# Shaping a minibinder against carboxymuconolactone decarboxylase

A phenylalanine ringed by binder side chains marks one end of a helical site on the target, a bacterial carboxymuconolactone decarboxylase. All structures and binding outcomes here come from a predictive model, and none is measured.

Target sequence: MQMKNKRFERGLERLNQIDGEGGEKVISSLKEIAPDLGDYIVEFAFGDIYSREGLNLQEREIVTLASLLTQGGCEAQLEVHIQAALNVGLTPEKIIECFLQCIPYVGFPRVLNAVFLAEKLFKKE

Starting binder, 81 residues: SDDLDDLDMAGVSEADARLRRALLRVMREAVRYYDLDEPGIVRRIKAVFREAGPDKKLYQELMDEVKADLMRAVEAAEAAQ

In silico complex, binder last:
Amino acid sequence: MQMKNKRFERGLERLNQIDGEGGEKVISSLKEIAPDLGDYIVEFAFGDIYSREGLNLQEREIVTLASLLTQGGCEAQLEVHIQAALNVGLTPEKIIECFLQCIPYVGFPRVLNAVFLAEKLFKKE
Amino acid sequence: SDDLDDLDMAGVSEADARLRRALLRVMREAVRYYDLDEPGIVRRIKAVFREAGPDKKLYQELMDEVKADLMRAVEAAEAAQ
Repeated sequence: MQMKNKRFERGLERLNQIDGEGGEKVISSLKEIAPDLGDYIVEFAFGDIYSREGLNLQEREIVTLASLLTQGGCEAQLEVHIQAALNVGLTPEKIIECFLQCIPYVGFPRVLNAVFLAEKLFKKE
Repeated sequence: SDDLDDLDMAGVSEADARLRRALLRVMREAVRYYDLDEPGIVRRIKAVFREAGPDKKLYQELMDEVKADLMRAVEAAEAAQ
């Protein structure tokens, strides 16, 4: 039914806009192991949450970066979303500022790890 | 002096120089927060800039050693709290 697929279609469009090839590779890698999980990510994370109006995509990526940094142990997702932040127009300087903002609440170790990871990604560009 | 503000960025693009300064400020803040050996780390960073000059790859290799040492010192300071 066409109405069941609108969240997926919107989600895939948003995923491509935000994560581009990197996001598509993650979803594709899940098809063999957990195909329903890929659908949930596309529909809910991108079709619903990332497609809400209240915040623009740059603001949403700032929140995502802070959340992944704070949780820790999410380096693969953090790497994907540093690139996503660049894709939606955040500058390297603003991405660093997002991480620095976390210091009062997260401390230095996780923030330094995030900053060093981001520096490596910025220099590949 | 021991100040990172005096670093020579000759031959480094303005974009790369801004990123390096942002990184160095973060590193300096960590050093000061944990009361680490700031003069020693500043001397090492100055040596990296002198040796690497505009060579991006050599800069990254030498700075990676400084970053790893800083992370070990920060983690040790955290464990002592």

That phenylalanine is target Phe108. From it the site runs past Pro109, Leu112 and Phe116 to the charged Glu119 and Lys123, and binder helices 1 and 3 lie against this surface. Below, residues numbered above 90 belong to the target and all others to the binder. Each variant is built on and compared with the working design, the best one so far.

## The contact faces of helices 1 and 3

What do Leu19→Val, Leu23→Ala and Tyr33→Ile do together?

Prediction: Computed binding goes down. In helix 1, Leu19 rests on target Phe122, Leu23 on Phe116 and Glu119, and Tyr33 on Phe108. Shrinking all three may remove useful nonpolar surface, but the model cannot place the variant reliably, so its contacts are unknown.

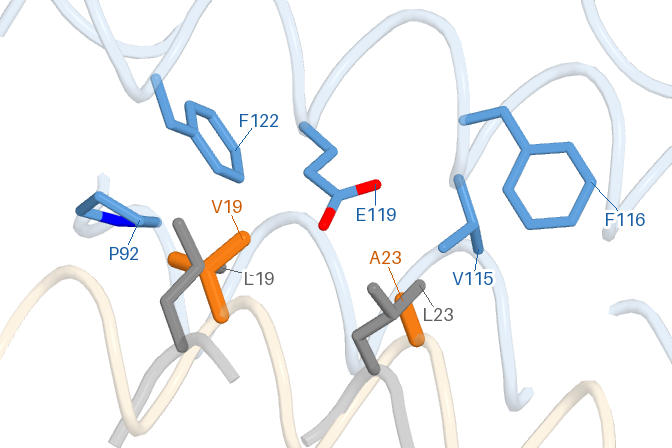
Leu19→Val and Leu23→Ala near target Phe116, Glu119 and Phe122, with old side chains gray, new ones orange and target residues blue. Throughout, dashed lines are the polar contacts of just the one model drawn; the text follows the consensus of the predictions, so the two can differ.

How does the binder respond to Glu29→Pro, Tyr34→Phe and Tyr59→Ala?

Prediction: It is far less likely to bind, by the model, and no dependable arrangement emerges. Originally Glu29 and Tyr34 lie against target Phe108, while Tyr59 in helix 3 grazes Lys123. Proline could disrupt helix 1, though its effect is not isolated.

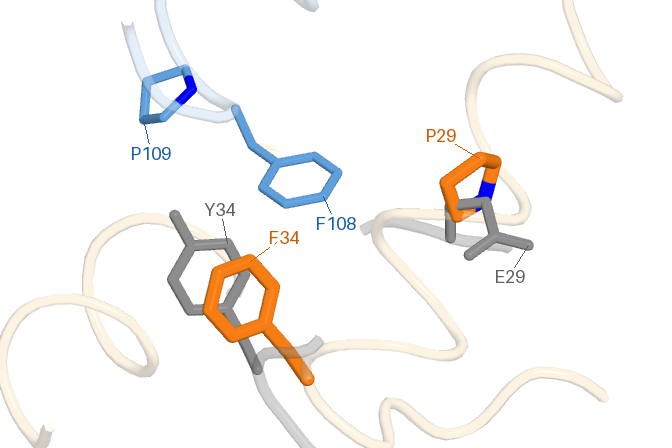
Tyr34→Phe and Glu29→Pro beside target Phe108 and Pro109.

What follows from Val74→Phe in helix 3?

Prediction: The effect on computed binding is negative. Valine sits against target Pro109 and Leu112, whereas the variant's placement is uncertain. An aromatic ring may be too large for this space.

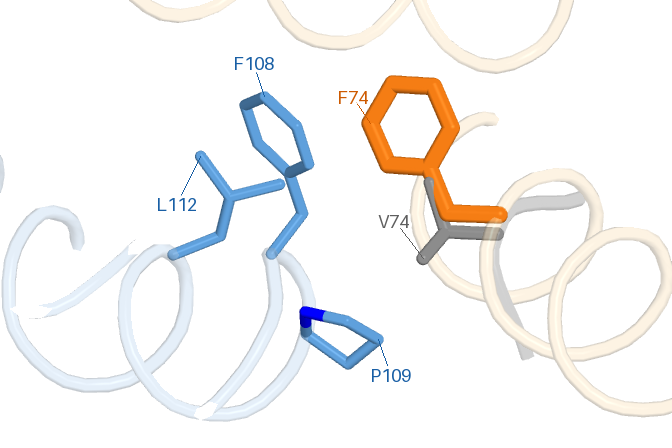
Val74→Phe with target Phe108, Pro109 and Leu112.

What does Leu23→Ile do in helix 1?

Prediction: Computed binding goes up, and this becomes the working design. Isoleucine keeps leucine's contacts with target Phe116 and Glu119, and binder Leu19 now reaches Glu119 too. The two side chains are equal in size, so branching nearer the backbone probably fits better.

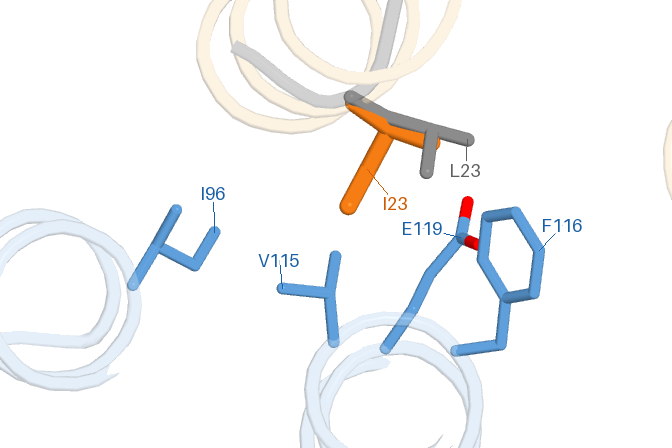
Leu23→Ile among target Ile96, Val115, Phe116 and Glu119.

## Around target Glu119 and Lys123

How do Ala22→Ser, Glu29→Ile and Gln60→Phe fare together?

Prediction: The variant is more likely to bind, by the model, and all three are carried forward. Ser22 brushes target Glu93 as well as the Ile96 that alanine grazed. Ile29 offers Phe108 a nonpolar partner in place of a charged one. In helix 3, Phe60 covers Glu119 and Lys123, where glutamine met only Lys123, and binder Lys56 gains a hydrogen bond to the Lys123 backbone. Better nonpolar packing is a plausible cause, but no single replacement can take the credit.

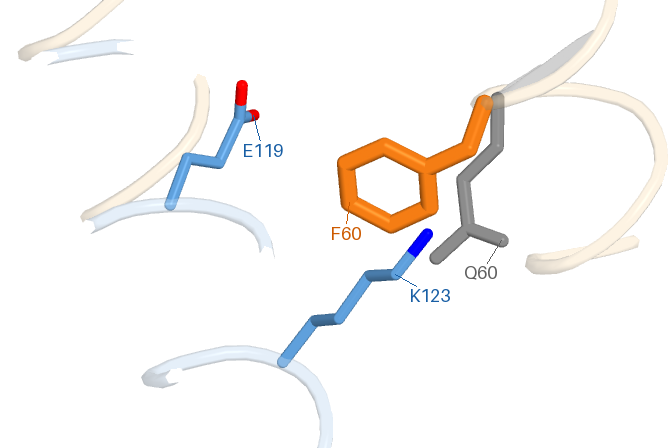
Gln60→Phe beside target Glu119 and Lys123.

What happens with Phe60→Pro?

Prediction: Computed binding falls. Proline leaves target Glu119 and only skims Lys123, and the hydrogen bond from binder Lys56 disappears. Losing the ring and straining helix 3 may both contribute.

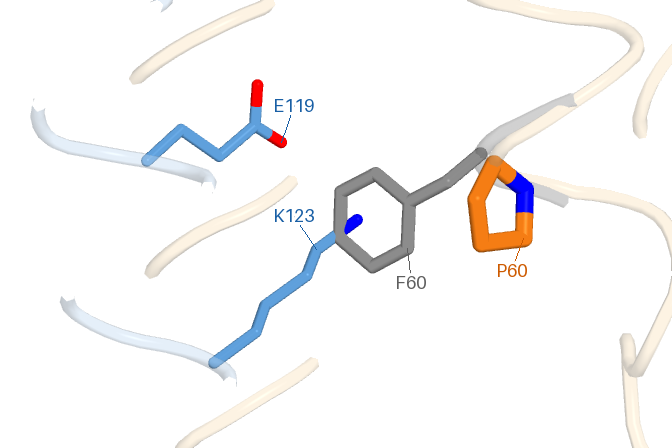
Phe60→Pro beside target Glu119 and Lys123.

What is the effect of Val26→Leu, Lys56→Arg and Lys67→Leu?

Prediction: It is strongly negative in the model. Leu26 in helix 1 adds target Ile103 and Val111 to valine's Leu100 and Val115. Arg56 gives up Lys123, hydrogen bond included, for Glu125. Leu67 meets Val115 and Phe116 but cannot form lysine's salt bridge to Glu119, and binder Ile23 and Met27 come off Phe116. The new nonpolar contacts apparently do not offset these losses.

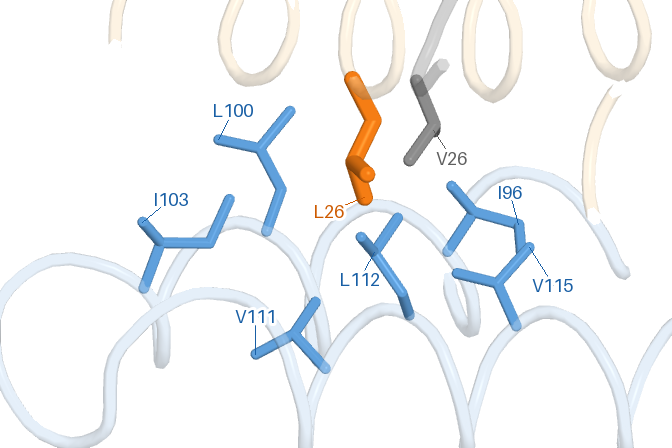
Val26→Leu among target Leu100, Ile103, Val111 and Val115.

Where do Ser22→His, Ile23→Tyr and Glu78→Ile lead?

Prediction: Computed binding drops sharply. His22 settles on target Ile96, and Ile78 in helix 3 keeps glutamate's contact with Pro109. Tyr23 retains Glu119 but loses Phe116, as does binder Met71. The larger side chains may shift the binder, at a cost that new polar links (Asp16 to Lys123, Tyr59 to Glu119) do not repay.

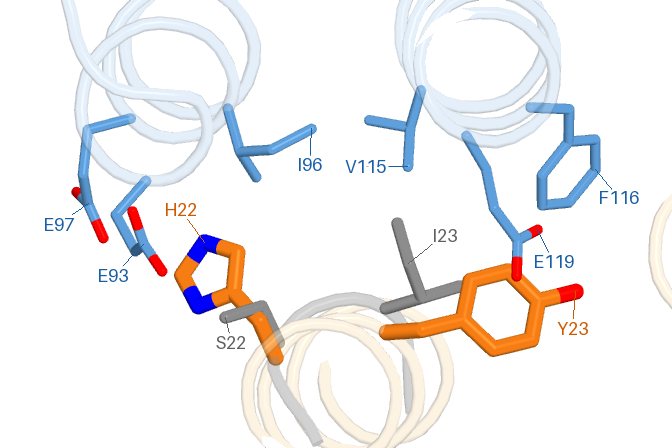
Ile23→Tyr and Ser22→His near target Ile96, Phe116 and Glu119.

What does Leu19→Val do alone?

Prediction: Computed binding is about unchanged, so leucine stays. Valine keeps target Phe122 and exchanges Glu119 for Pro92, while binder Ile23 picks up Ile96. It seems an even trade.

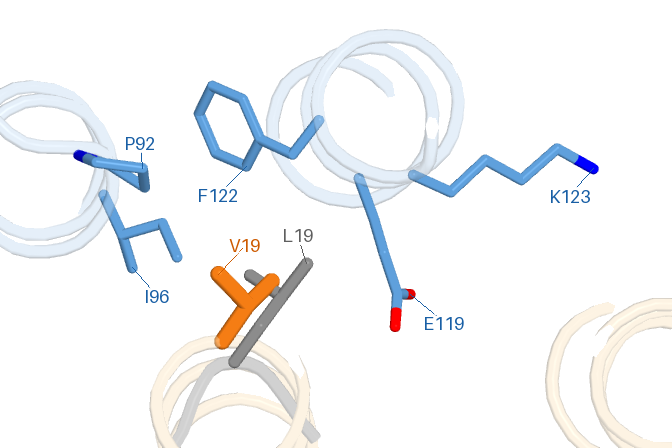
Leu19→Val with target Pro92, Glu119 and Phe122.

## The Pro109 edge, the center and helix 2

How does Glu78→Trp fare near the end of helix 3?

Prediction: By the model, the variant is less likely to bind. Tryptophan keeps target Pro109 and adds Gly107, so the contacts do not explain the decline.

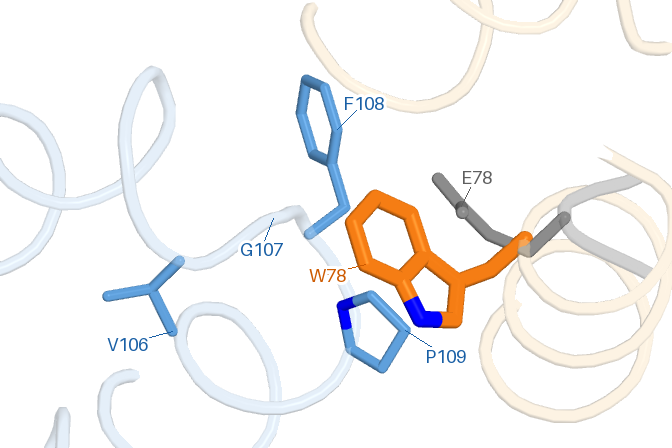
Glu78→Trp near target Gly107, Phe108 and Pro109.

What comes of Ile23→Val?

Prediction: The modelled effect is roughly neutral, and isoleucine remains. Valine still meets target Phe116 and Glu119 and adds Val115. Binder Ser22 gains Ile96, while Ala30 loses Leu112. Valine branches at the same carbon as isoleucine, which supports a preference for that shape.

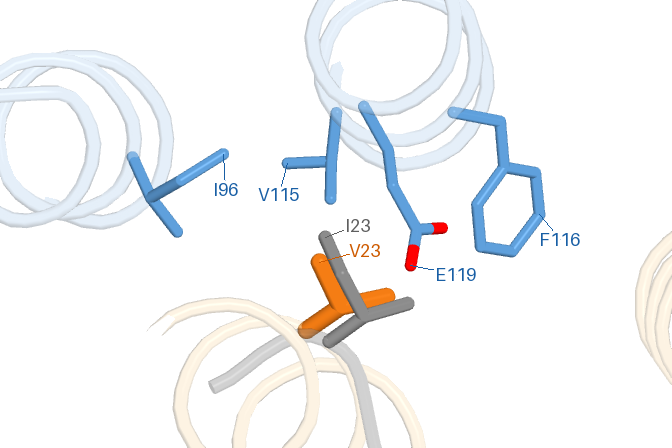
Ile23→Val among target Ile96, Val115, Phe116 and Glu119.

What happens with Ile45→Val in helix 2?

Prediction: Computed binding rises, and Val45 joins the working design. Neither side chain has a lasting contact with the target. Elsewhere, binder Tyr59 now lies against Glu119 and hydrogen-bonds to it, although Ile23 loses Phe116 and Arg20 approaches the like-charged Lys123. Repacking within the binder may adjust how its helices meet the target, but the contacts offer no direct explanation.

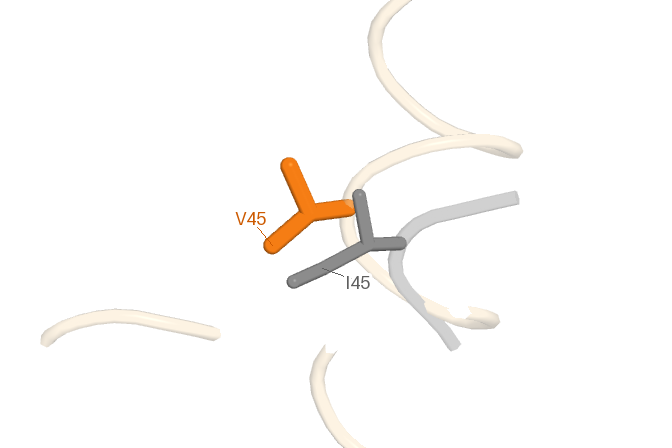
Ile45→Val, with no target residue near enough to draw.

## The patch around target Phe108

What is the effect of Tyr33→Leu in helix 1?

Prediction: The variant is much less likely to bind, by the model. Leucine still touches target Phe108, and binder Asp16 and Glu75 gain contacts with Lys123 and Pro109, respectively. That alone does not explain the loss. Phe108 may favor an aromatic partner, which would also fit the earlier variant containing Ile33.

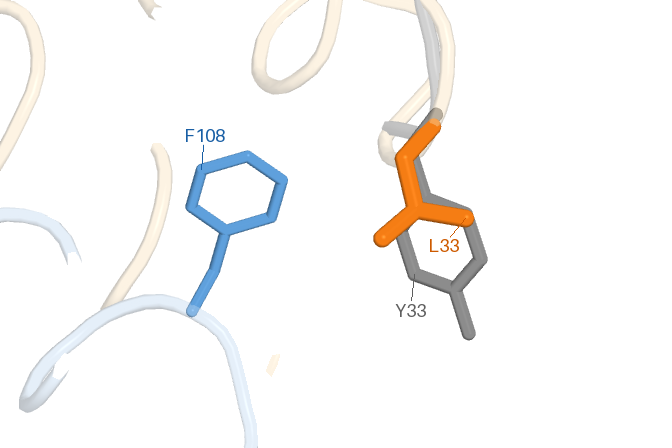
Tyr33→Leu beside target Phe108.

How about Ala30→Ile, one helical turn away?

Prediction: Computed binding goes down steeply. Both side chains contact target Phe108 and Leu112, but binder Met71 now loses Pro109, and Tyr59 and Arg20 move away from Lys123. Losses at both ends of the site suggest that the added bulk wedges the surfaces apart.

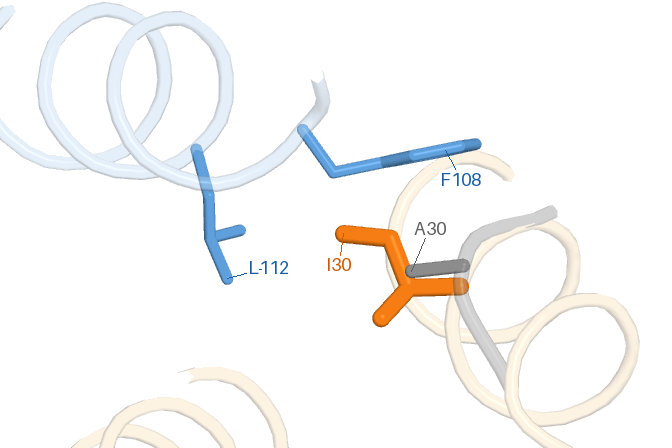
Ala30→Ile against target Phe108 and Leu112.

What do Ile29→Leu, Gly40→Glu and Tyr59→Phe do together?

Prediction: Their predicted effect is negative. Leu29 keeps target Phe108 and adds Leu100, while position 40 in helix 2 stays clear of the target. Phe59, lacking tyrosine's hydroxyl, loses the hydrogen bond to Glu119 and all steady contact. Nearby, binder Leu19 leaves Glu119, Phe60 leaves Lys120, and Asp64 nears the like-charged Glu119. The missing hydroxyl is a reasonable suspect.

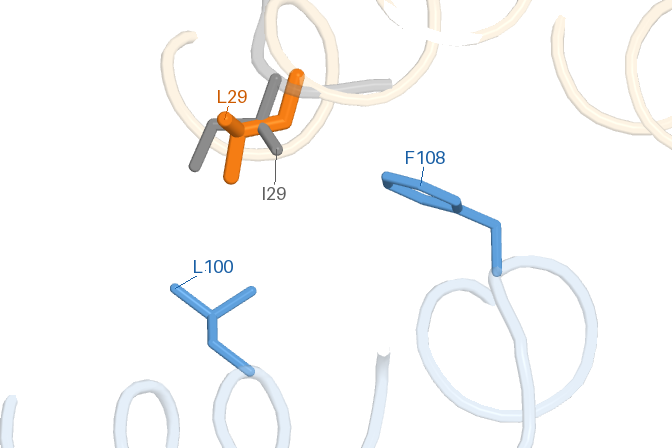
Ile29→Leu, from the combined variant, near target Leu100 and Phe108.

And Ile29→Leu by itself?

Prediction: Computed binding holds about level, and Ile29 stays. Either side chain rests on target Phe108. The preceding decline therefore probably involves Tyr59→Phe, Gly40→Glu or both.

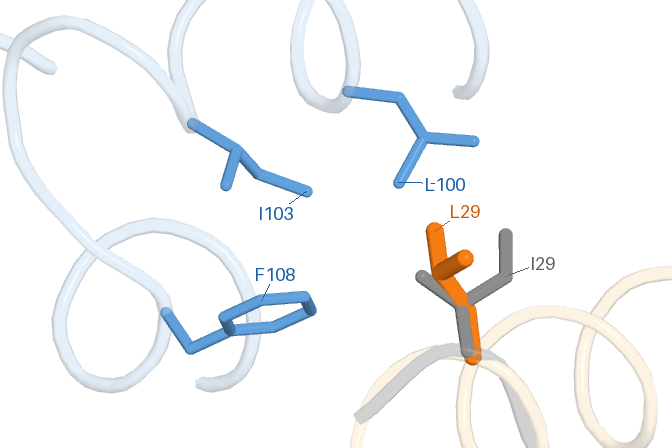
Ile29→Leu alone, near target Leu100, Ile103 and Phe108.

## The Lys123 end and the wider binding face

What follows from Tyr59→Asp?

Prediction: The modelled effect is large and negative. Tyrosine lies along target Glu119 and Lys123 and hydrogen-bonds to the glutamate, but with aspartate the model finds no trustworthy complex. Removing the ring and putting a negative charge near Glu119 could both hurt.

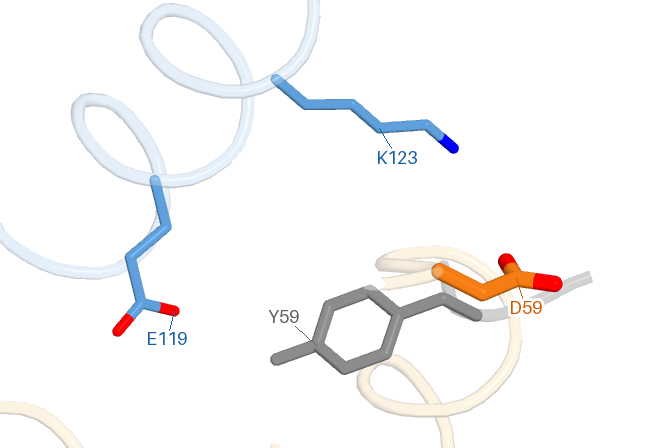
Tyr59→Asp beside target Glu119 and Lys123.

How do Leu19→Val, Met27→Leu and Val74→Ile fare?

Prediction: The variant is about as likely to bind, by the model, and is not adopted. Val19 keeps target Phe122 and trades Glu119 and Lys123 for Pro92. Leu27 takes methionine's place on Phe116, and binder Arg18 packs against Glu93. Ile74 only skims Pro109 and Leu112, where valine sat firmly on Pro109. These similar nonpolar side chains appear tolerable as a set.

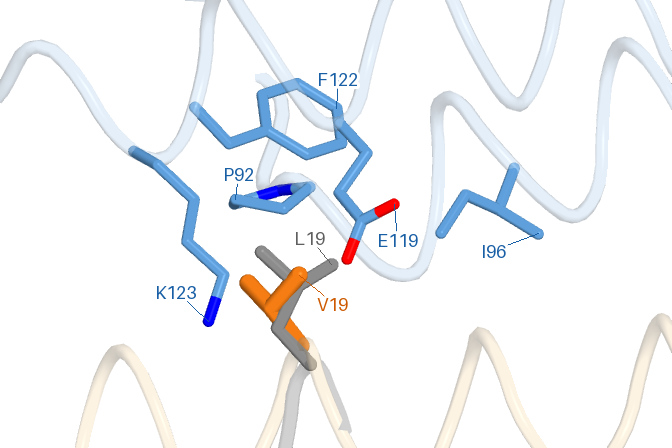
Leu19→Val among target Pro92, Glu119, Phe122 and Lys123.

What does Glu61→Arg do in helix 3?

Prediction: Computed binding shows little change, and Glu61 is retained. Neither side chain steadily engages the target, which probably explains why reversing the charge matters so little.

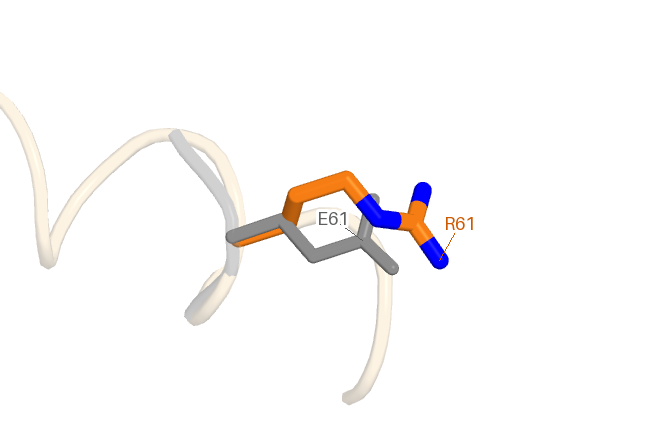
Glu61→Arg, with no target residue within drawing range.

## The whole interface

The best design overall carries Ala22→Ser, Leu23→Ile, Glu29→Ile, Ile45→Val and Gln60→Phe. By the model, it is far more likely to bind than the starting design, and its interface is predicted with confidence.

Final sequence: SDDLDDLDMAGVSEADARLRRSILRVMRIAVRYYDLDEPGIVRRVKAVFREAGPDKKLYFELMDEVKADLMRAVEAAEAAQ

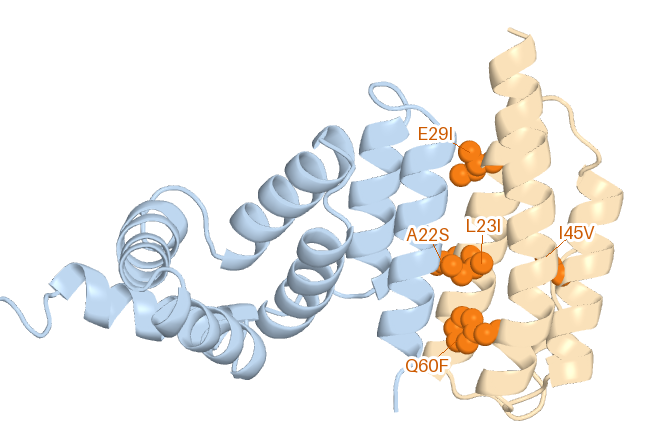
The final complex, with the target pale blue, the binder pale orange and side chains that differ from the start as orange spheres.

Around target Phe108, the predictions favor an aromatic Tyr33, a small Ala30 and isoleucine or leucine at 29, with Tyr34 alongside. Through the middle they favor isoleucine or valine at 23, while the nonpolar Val26, Met27, Met71 and Val74 cover target Leu100, Pro109, Leu112, Val115 and Phe116. Away from the interface, valine is favored over isoleucine at 45.

At the charged end, the favored design lays Leu19, Tyr59 and Phe60 against target Glu119 and Lys123, with valine also tolerated at 19. Tyr59 hydrogen-bonds to Glu119 and Lys56 to the Lys123 backbone. Salt bridges join binder Arg18, Arg25, Asp64 and Lys67 to target Glu93, Glu97, Lys120 and Glu119, respectively, though none is tested alone.

The predictions argue against extra bulk at 30, large rings at 74 and 78, proline in the contact helices, an acid at 59 and loss of the ring at 33.